Researcher: The target is an inosine-uridine preferring nucleoside hydrolase from Staphylococcaceae.

Target sequence: MYKNIESITIMGGGTFGNWTPTAEFNIWVDAEAAKRVFESGVMINVFGLDVTHQVLATDEIISRFKGIDNEIARFVVELLEFFKSTYKTHFNMDGGPIHDACTILYLLQPELFTMQYTRIDIECQSDLTYGTMSVDLNDITQKEKNANFAIAVDVNDLWDLVENILQSYNKL

Starting binder: MDLLERMREVARKMAERFADFLDRFSDDDDEEARQARAEFERLAEDLEDEDLTEDELFFIAQRIFSIILYPLVRHRRR

Modelled complex:
């Protein structure tokens, strides 16, 4: 979570789960805290699974970064391999998502993401749905909107930005 | 099992190296660099927890990756 005087940026949640069928891990671990944030009246920018699962570190992406000759890039390749391995094991996916990094990339180049201003509520009562993020993209509830939810990302431009950042470490 | 220990070893080795990179690109008065360095050191300490699960390691590694992308390198500001 990034500090911003005028807004809060969250990596968490989504319209589906990675920890339970409906809950994303970061929201699930303290759903009451998340609920307080969404009820705070501060502008919130949310990067959930809906976009993080679009930005997968696949073999092609990892191979691309292996061409960068510096120690930071080599360490990042190891991290991305770990993300890929984890998601292959847990979800049978052929790439591992980046999570927290999406919030940084948004701060650097916000035009990468398509945001929809919407109503978000956090489920804290039912054992079945604890930690679920209710994202009212169709404005069914007509409640006062409280968050910008990331619905899409320019995946190619995003990975180009990551590569450029890693290449900048070559001037070391 | 072996993967978890390998990631711990890599993360420990890189913690000192990453701090050295930050020192080369940040002066001592750069508050953002100091905060990023402190956060990276805290994450590296968390990785030494003997009871870390693979899920916890995954999310710590995500945090480490995001710190690497943080604009702490001066030439990246443009």
């Amino acid at each position: 979570m990034y500090k911003n005087i005028e807004s809060i940026t969250i990596m968490g949640g989504g319209t589906f789960g990675n920890w339970t069928p409906t809950a994303e891990f970061n929201i699930w671990v303290d759903a009451e805290a998340a609920k307080r944030v969404f009820e705070s009246g501060v502008m919130i920018n949310v990067f959930g699974l809906d976009v993080t699962h679009q930005v997968l570190a696949t073999d092609e992406i990892i191979s691309r970064f292996k061409g960068i000759d510096n120690e930071i890039a080599r360490f990042v390749v190891e991290l991305l391999e770990f993300f890929k391995s984890t998601y292959k094991t847990h979800f049978n996916m052929d790439g591992g998502p980046i999570h927290d990094a999406c919030t940084i990339l948004y701060l650097l180049q916000p035009e990468l993401f398509t945001m929809q201003y919407t109503r978000i509520d956090i489920e804290c009562q039912s054992d079945l749905t604890y930690g679920t993020m209710s994202v009212d993209l169709n404005d069914i509830t007509q409640k006062e909107k409280n968050a910008n939810f990331a619905i899409a990302v320019d995946v190619n431009d995003l990975w180009d930005l990551v590569e450029n950042i890693l290449q900048s470490y070559n001037k070391l | 099992m072996d993967l978890l220990e390998r990631m711990r070893e890599v993360a420990r080795k890189m913690a000192e190296r990453f701090a050295d990179f930050l020192d080369r690109f940040s002066d001592d008065d750069d508050e953002e660099a100091r905060q990023a360095r402190a956060e990276f050191e805290r994450l590296a300490e968390d990785l030494e927890d003997e009871d870390l699960t693979e899920d916890e390691l995954f999310f710590i590694a995500q945090r480490i990756f995001s710190i690497i992308l943080y604009p702490l390198v001066r030439h990246r500001r443009r």

Modeller: All structures and changes in binding here are computed, and none has been confirmed by measurement.

Researcher: Imagine mutating the binder's Ala61 to Gly and Ile68 to Val. Ala61 rests on the target's Phe82 and Phe83, and Ile68 on its Phe75, Val76 and Tyr169. How would affinity compare?

Modeller: Predicted affinity is roughly unchanged, so the starting design stays the running best. Gly61 only grazes the target, while Val68 keeps just Tyr169, including a backbone hydrogen bond. The packing that is lost seems dispensable.

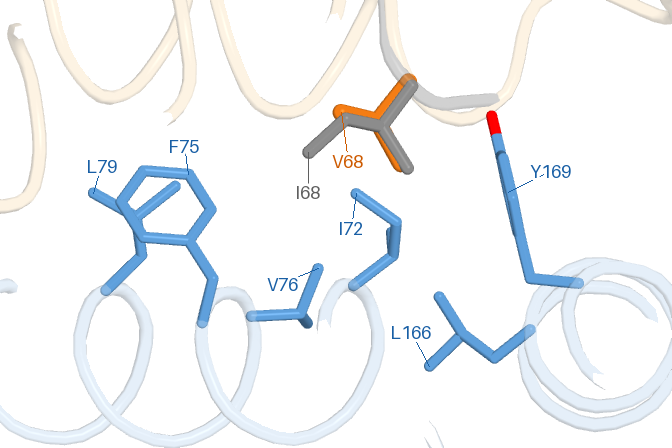
Ile68 to Val near the target's Phe75, Val76 and Tyr169, with the old side chain gray, the new one orange and target residues blue. These views use one predicted model apiece and draw its polar contacts as dashes; the description keeps to bonds found in a majority of the models.

Researcher: Do Ile64 to Lys and Leu69 to Ser make the association less stable? Ile64 touches the target's Phe75, and Leu69 its Leu105 and Ile165.

Modeller: Yes, it is predicted to be less stable, and neither is kept. Lys64 finds no lasting partner, Ser69 merely brushes the target, and the binder shifts. Polar side chains probably suit these greasy surfaces poorly.

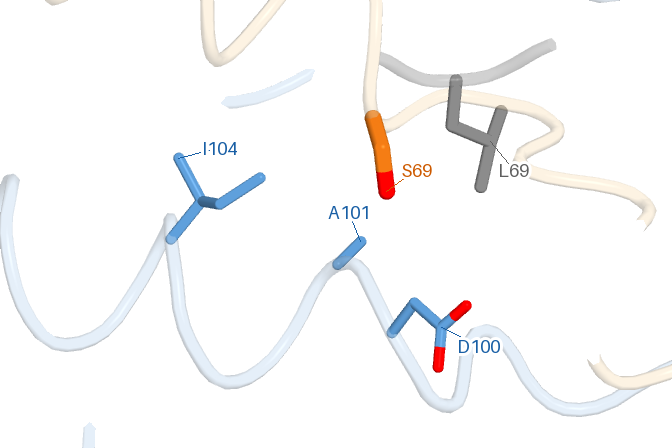
Leu69 to Ser by the target's Asp100, Ala101 and Ile104, with the old binder laid onto the new pose.

Researcher: With Val10 to Thr and Asp55 to Met, would the binder hold on more firmly? Val10 lies against the target's Phe75 and Glu78, and Asp55 just reaches its Trp19.

Modeller: Yes, far more firmly in the prediction, and this becomes the running best. Thr10 keeps valine's contacts and adds a hydrogen bond to Glu78. Met55 settles against the target's His90 and Phe91, whose rings plausibly prefer a flexible nonpolar chain to a carboxylate. Either mutation, or both, could be responsible.

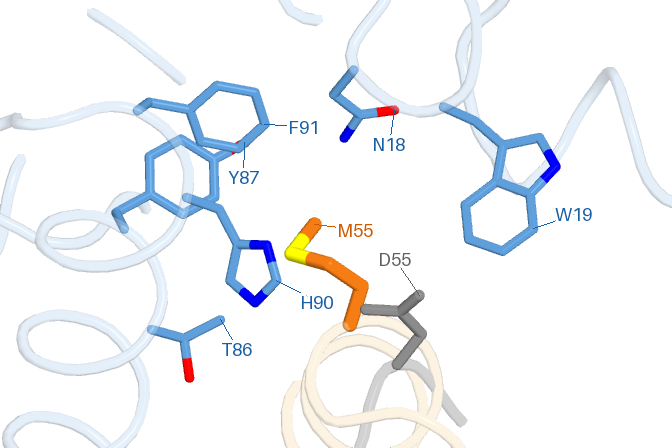
Asp55 to Met near the target's Trp19, His90 and Phe91.

Researcher: How do Phe21 to His and Gln62 to Arg alter recognition? Phe21 touches the target's Ile72. Gln62 meets its Phe83, Ile98 and His99, and hydrogen-bonds to the backbone of Pro97 and His99.

Modeller: Predicted recognition worsens greatly, so both are dropped. His21 loses contact and the binder moves. Arg62 forms a salt bridge with the target's Asp100 but gives up the backbone bonds, which may depend on the size and shape of glutamine's amide.

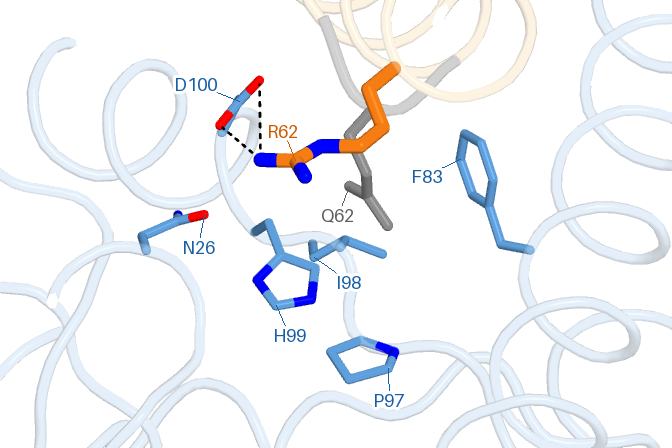
Gln62 to Arg beside the target's Pro97, His99 and Asp100.

Researcher: How would you classify Glu54 to Arg with Arg76 to Leu? Glu54 lies on the target's Phe82 and Thr86 and hydrogen-bonds to its His90. Arg76 touches its Leu108.

Modeller: As affinity-enhancing, by prediction, and it is the new running best. Arg54 stretches along Phe82, Thr86 and His90, hydrogen-bonding to the target's Ser85 and Thr86. Leu76 covers the target's Leu108, Ile165 and Ser168. Arginine's reach and leucine's fit to a mostly nonpolar patch could both help.

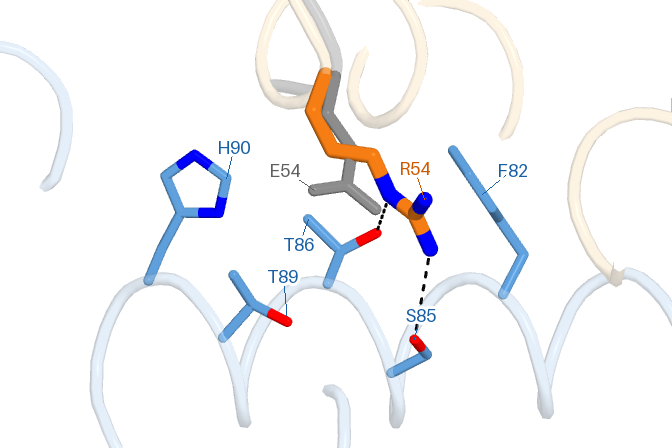
Glu54 to Arg along the target's Phe82, Ser85, Thr86 and His90.

Researcher: Suppose the running best takes Glu39 to Met and Arg63 to Lys. Glu39 has no regular partner on the target, and Arg63 skims its Asp100. How would affinity compare?

Modeller: Predicted affinity is much lower, and the variant is discarded. Met39 stays off the interface, and Lys63 gains a salt bridge to Asp100. The binder's Phe21 and Arg24 lose the target's Tyr169, but the contacts don't clearly explain so large a drop.

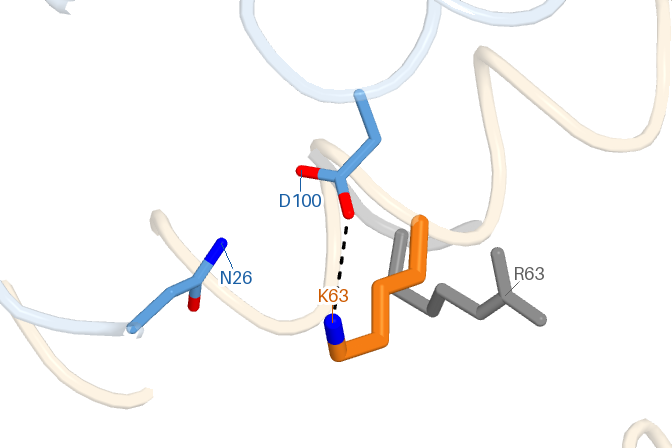
Arg63 to Lys near the target's Asn26 and Asp100.

Researcher: Do Asp29 to Glu and Leu72 to Val destabilise the complex? Asp29 sits in a loop clear of the target, while Leu72 touches the target's Ile165 and Tyr169.

Modeller: No, modelled stability is about the same, and the running best stands. Glu29 remains out of contact, and Val72 keeps both of leucine's partners. A smaller hydrophobic side chain apparently suffices.

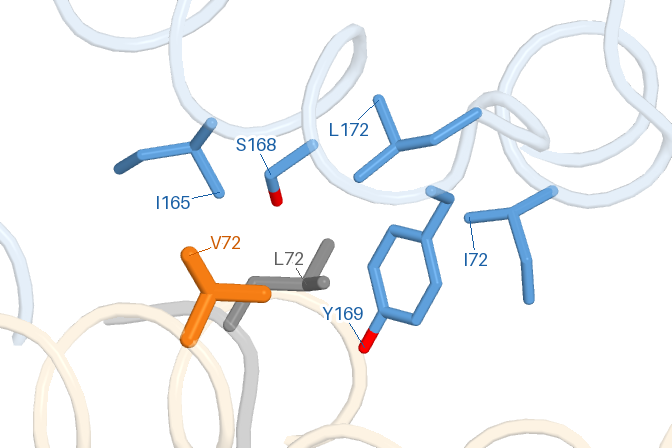
Leu72 to Val beside the target's Ile165 and Tyr169.

Researcher: Would Met55 to Tyr and Phe59 to Leu give a firmer hold? Met55 contacts the target's His90 and Phe91, and Phe59 its Asn18, Trp19 and Phe25.

Modeller: No, the predicted hold is weaker, so neither is kept. Tyr55 leaves His90, hydrogen-bonds to Asn18 and touches the target's Trp19, Phe25 and Phe91. Leu59 retains only the target's Phe25. Tyrosine may not make up for the coverage that methionine and phenylalanine provide.

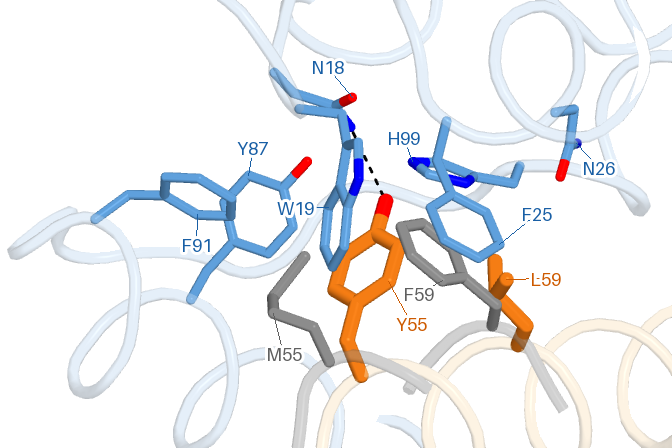
Met55 to Tyr and Phe59 to Leu among the target's Asn18, Trp19, Phe25 and Phe91.

Researcher: What do Phe58 to Tyr and Phe65 to Leu do to recognition? Phe58 meets the target's Phe83, Thr86, Tyr87, Pro97 and His99. Phe65 sits among its Val76, Leu79, Leu80, Phe83, Ile98 and Ala101.

Modeller: Predicted recognition is essentially unchanged, as is the running best. Tyr58 loses Pro97 but hydrogen-bonds to His99, and Leu65 loses only Leu80. Both probably preserve enough nonpolar bulk for their sites.

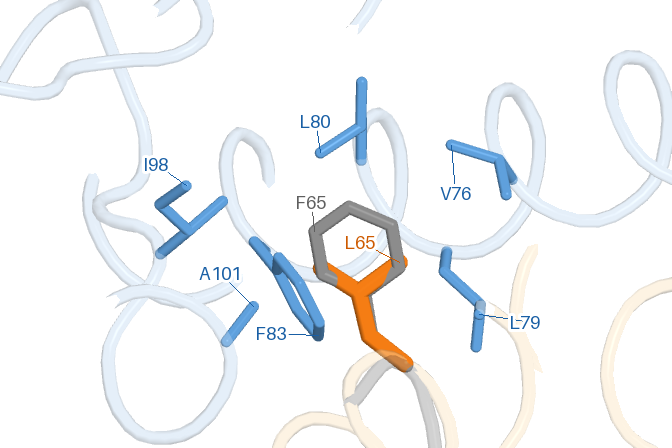
Phe65 to Leu among the target's Val76, Leu79, Leu80, Phe83, Ile98 and Ala101.

Researcher: How would you class Ala11 to Val with Phe59 to Ser? Ala11 touches the target's Phe75, and Phe59 spans its Asn18, Trp19 and Phe25.

Modeller: As strongly affinity-reducing in the model, so it is set aside. Val11 leaves Phe75 and hardly reaches the target's Phe82. Ser59 keeps the target's Phe25 and hydrogen-bonds to its Asn26 but, like leucine, loses Asn18 and Trp19. That suggests a ring matters here, though valine may also crowd the first helix.

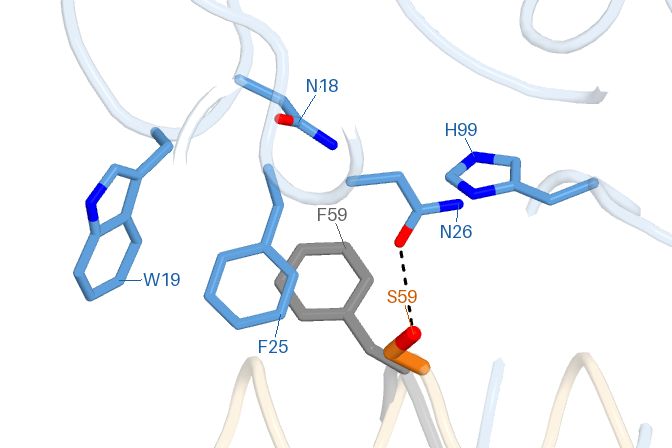
Phe59 to Ser near the target's Asn18, Trp19, Phe25 and Asn26.

Researcher: Picture Phe58 to Glu with Ser66 to Ala. Phe58 occupies the site by the target's Phe83, Tyr87, Pro97 and His99, and Ser66 touches its Asp100. Where would affinity go?

Modeller: It is predicted to fall, and the running best is retained. Glu58 stays by Phe83 and Tyr87 but loses Pro97 and His99, while Ala66 adds the target's Ala101. Since tyrosine is tolerated at 58, the likely cost is replacing a ring with a charge among aromatic neighbours.

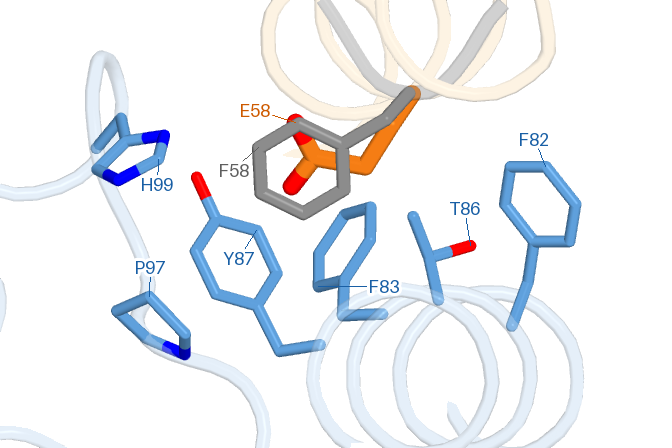
Phe58 to Glu beside the target's Phe83, Tyr87, Pro97 and His99.

Researcher: Is the association less stable with Ser66 to Ala and Leu72 to Gln? Ser66 touches the target's Asp100, and Leu72 its Ile165 and Tyr169.

Modeller: Yes, far less stable in the prediction, and neither carries forward. Ala66 again meets Asp100 and Ala101, but Gln72 disengages. With valine tolerated, position 72 seems to need hydrophobic character, although alanine could share the blame in both its variants.

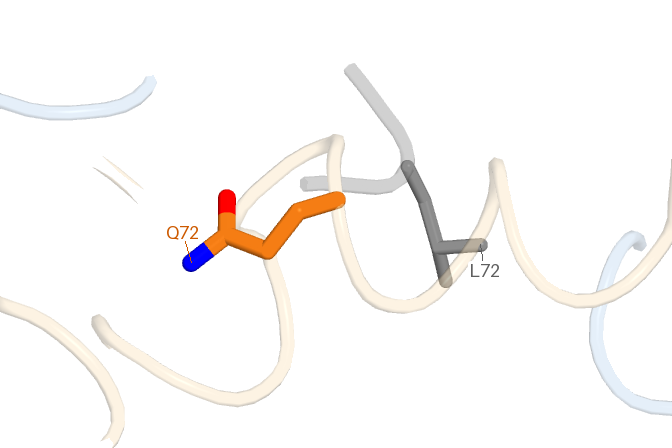
Leu72 to Gln, with the old binder laid onto the new pose and no target residue near enough to draw.

Researcher: Would the binder grip more firmly with Arg24 to Pro and its own Phe25 to Trp? Arg24 lies against the target's Tyr169 and Leu172 and hydrogen-bonds to both. The binder's Phe25 also touches Leu172.

Modeller: No, the predicted grip is much looser, so both are dropped. Neither new residue keeps a lasting contact. Proline cannot supply arginine's hydrogen bonds, and it may also distort the first helix.

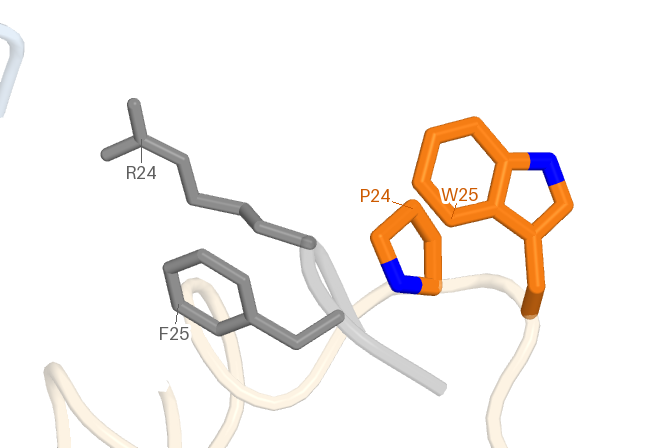
Arg24 to Pro and Phe25 to Trp, with the old binder laid onto the new pose and no target residue within drawing range.

Researcher: How does recognition respond to the binder's Phe25 to Val and Ile68 to Tyr? They currently touch the target's Leu172 and Phe75, respectively.

Modeller: It is predicted to worsen sharply, and the variant is not kept. Val25, like tryptophan, loses Leu172. Tyr68 meets the target's Ile72 and Phe75 and makes a backbone hydrogen bond to its Tyr169, but the binder's Leu3 and Leu4 lose contacts. Perhaps the bulkier ring nudges the first helix away.

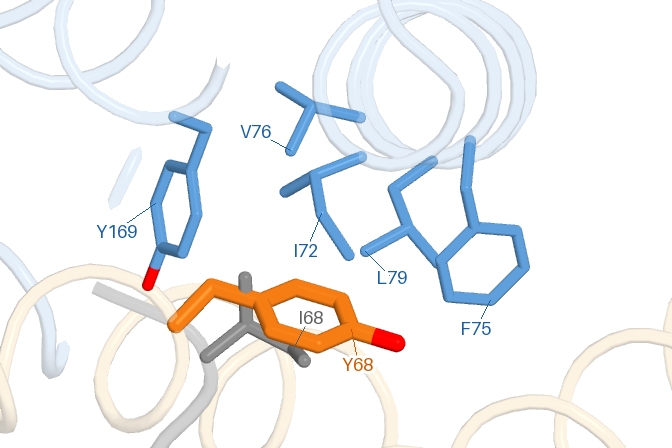
Ile68 to Tyr near the target's Ile72, Phe75 and Tyr169.

Researcher: How would you classify Arg6 to His with Gln62 to Met? Arg6 leans on the target's Glu78, and Gln62 hydrogen-bonds to its Pro97 and His99 backbone.

Modeller: As strongly affinity-reducing, by prediction, so the running best stands. His6 hydrogen-bonds to Glu78, while the binder's Thr10 loses that partner. Met62 fills much the same site as glutamine but, like arginine, lacks the backbone bonds. That shared loss points to the amide, without isolating it.

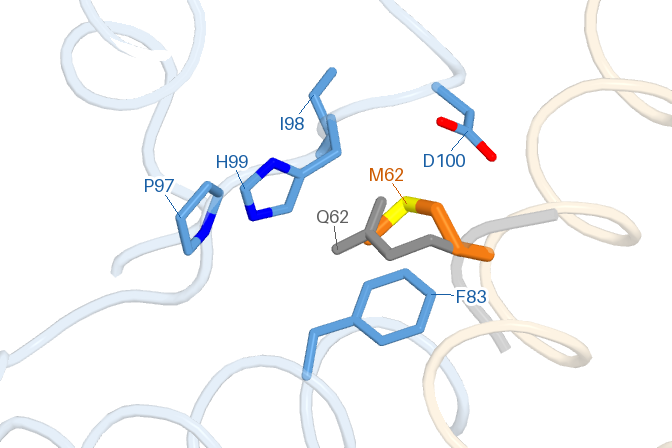
Gln62 to Met beside the target's Phe83, Pro97, His99 and Asp100.

Researcher: Imagine Thr10 to Ile and Val73 to Ile. Thr10 touches the target's Phe75 and hydrogen-bonds to its Glu78. Val73 meets its Ile104, Leu108 and Ile165. How would affinity compare?

Modeller: Predicted affinity is much lower, and neither is kept. Ile10 retains only Phe75, and Ile73 loses Ile165. Like the original valine, isoleucine has no hydroxyl for Glu78, which may matter, though extra bulk at 73 could also hurt.

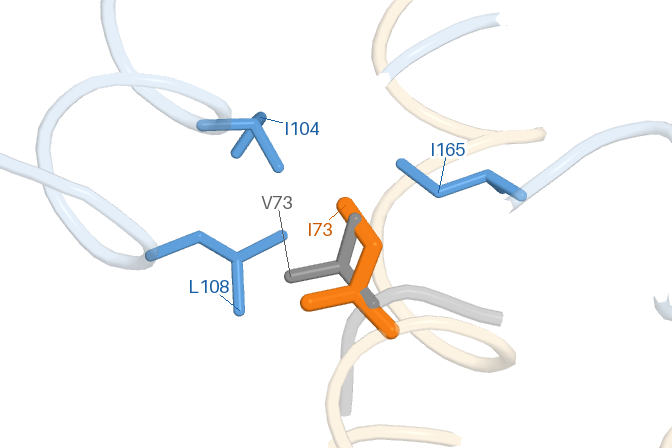
Val73 to Ile by the target's Ile104, Leu108 and Ile165.

Researcher: Which design is best overall?

Modeller: The one carrying Val10 to Thr, Glu54 to Arg, Asp55 to Met and Arg76 to Leu. It is predicted to bind far better than the start, with a confidently modelled interface.

Final binder: MDLLERMRETARKMAERFADFLDRFSDDDDEEARQARAEFERLAEDLEDEDLTRMELFFIAQRIFSIILYPLVRHLRR

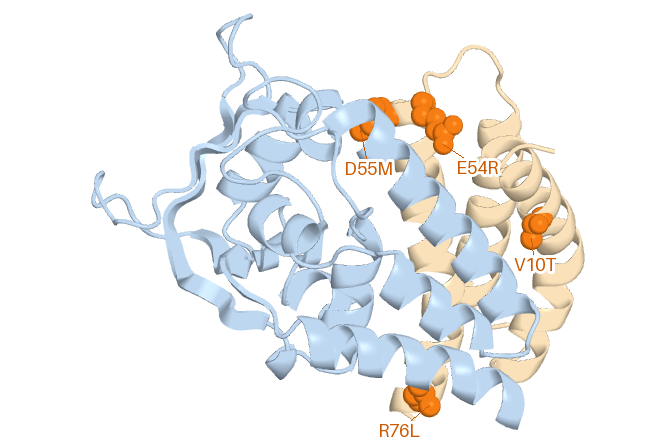
The whole final complex, with the target pale blue, the binder pale orange and side chains that differ from the start as orange spheres.

Researcher: What does this target want from a binder?

Modeller: Mutations come in pairs, so individual preferences are inferred. The predictions favor a largely hydrophobic face on the binder's third helix: aromatic rings at 58 and 59, phenylalanine or leucine at 65, methionine at 55, and aliphatic side chains at 64, 69, 72, 73 and 76. The binder's Phe21 and Phe25 add packing from the first helix.

They also favor well-placed hydrogen bonds from the binder: Gln62 to the target's Pro97 and His99 backbone, Thr10 to its Glu78, Arg54 to its Ser85 and Thr86, and Arg24 to its Tyr169 and Leu172. They disfavor charged or small polar replacements in the hydrophobic face, proline at 24, and possibly extra bulk at 11, 68 and 73. A new salt bridge to the target's Asp100 brings no predicted gain in either variant that introduces a side chain to make it.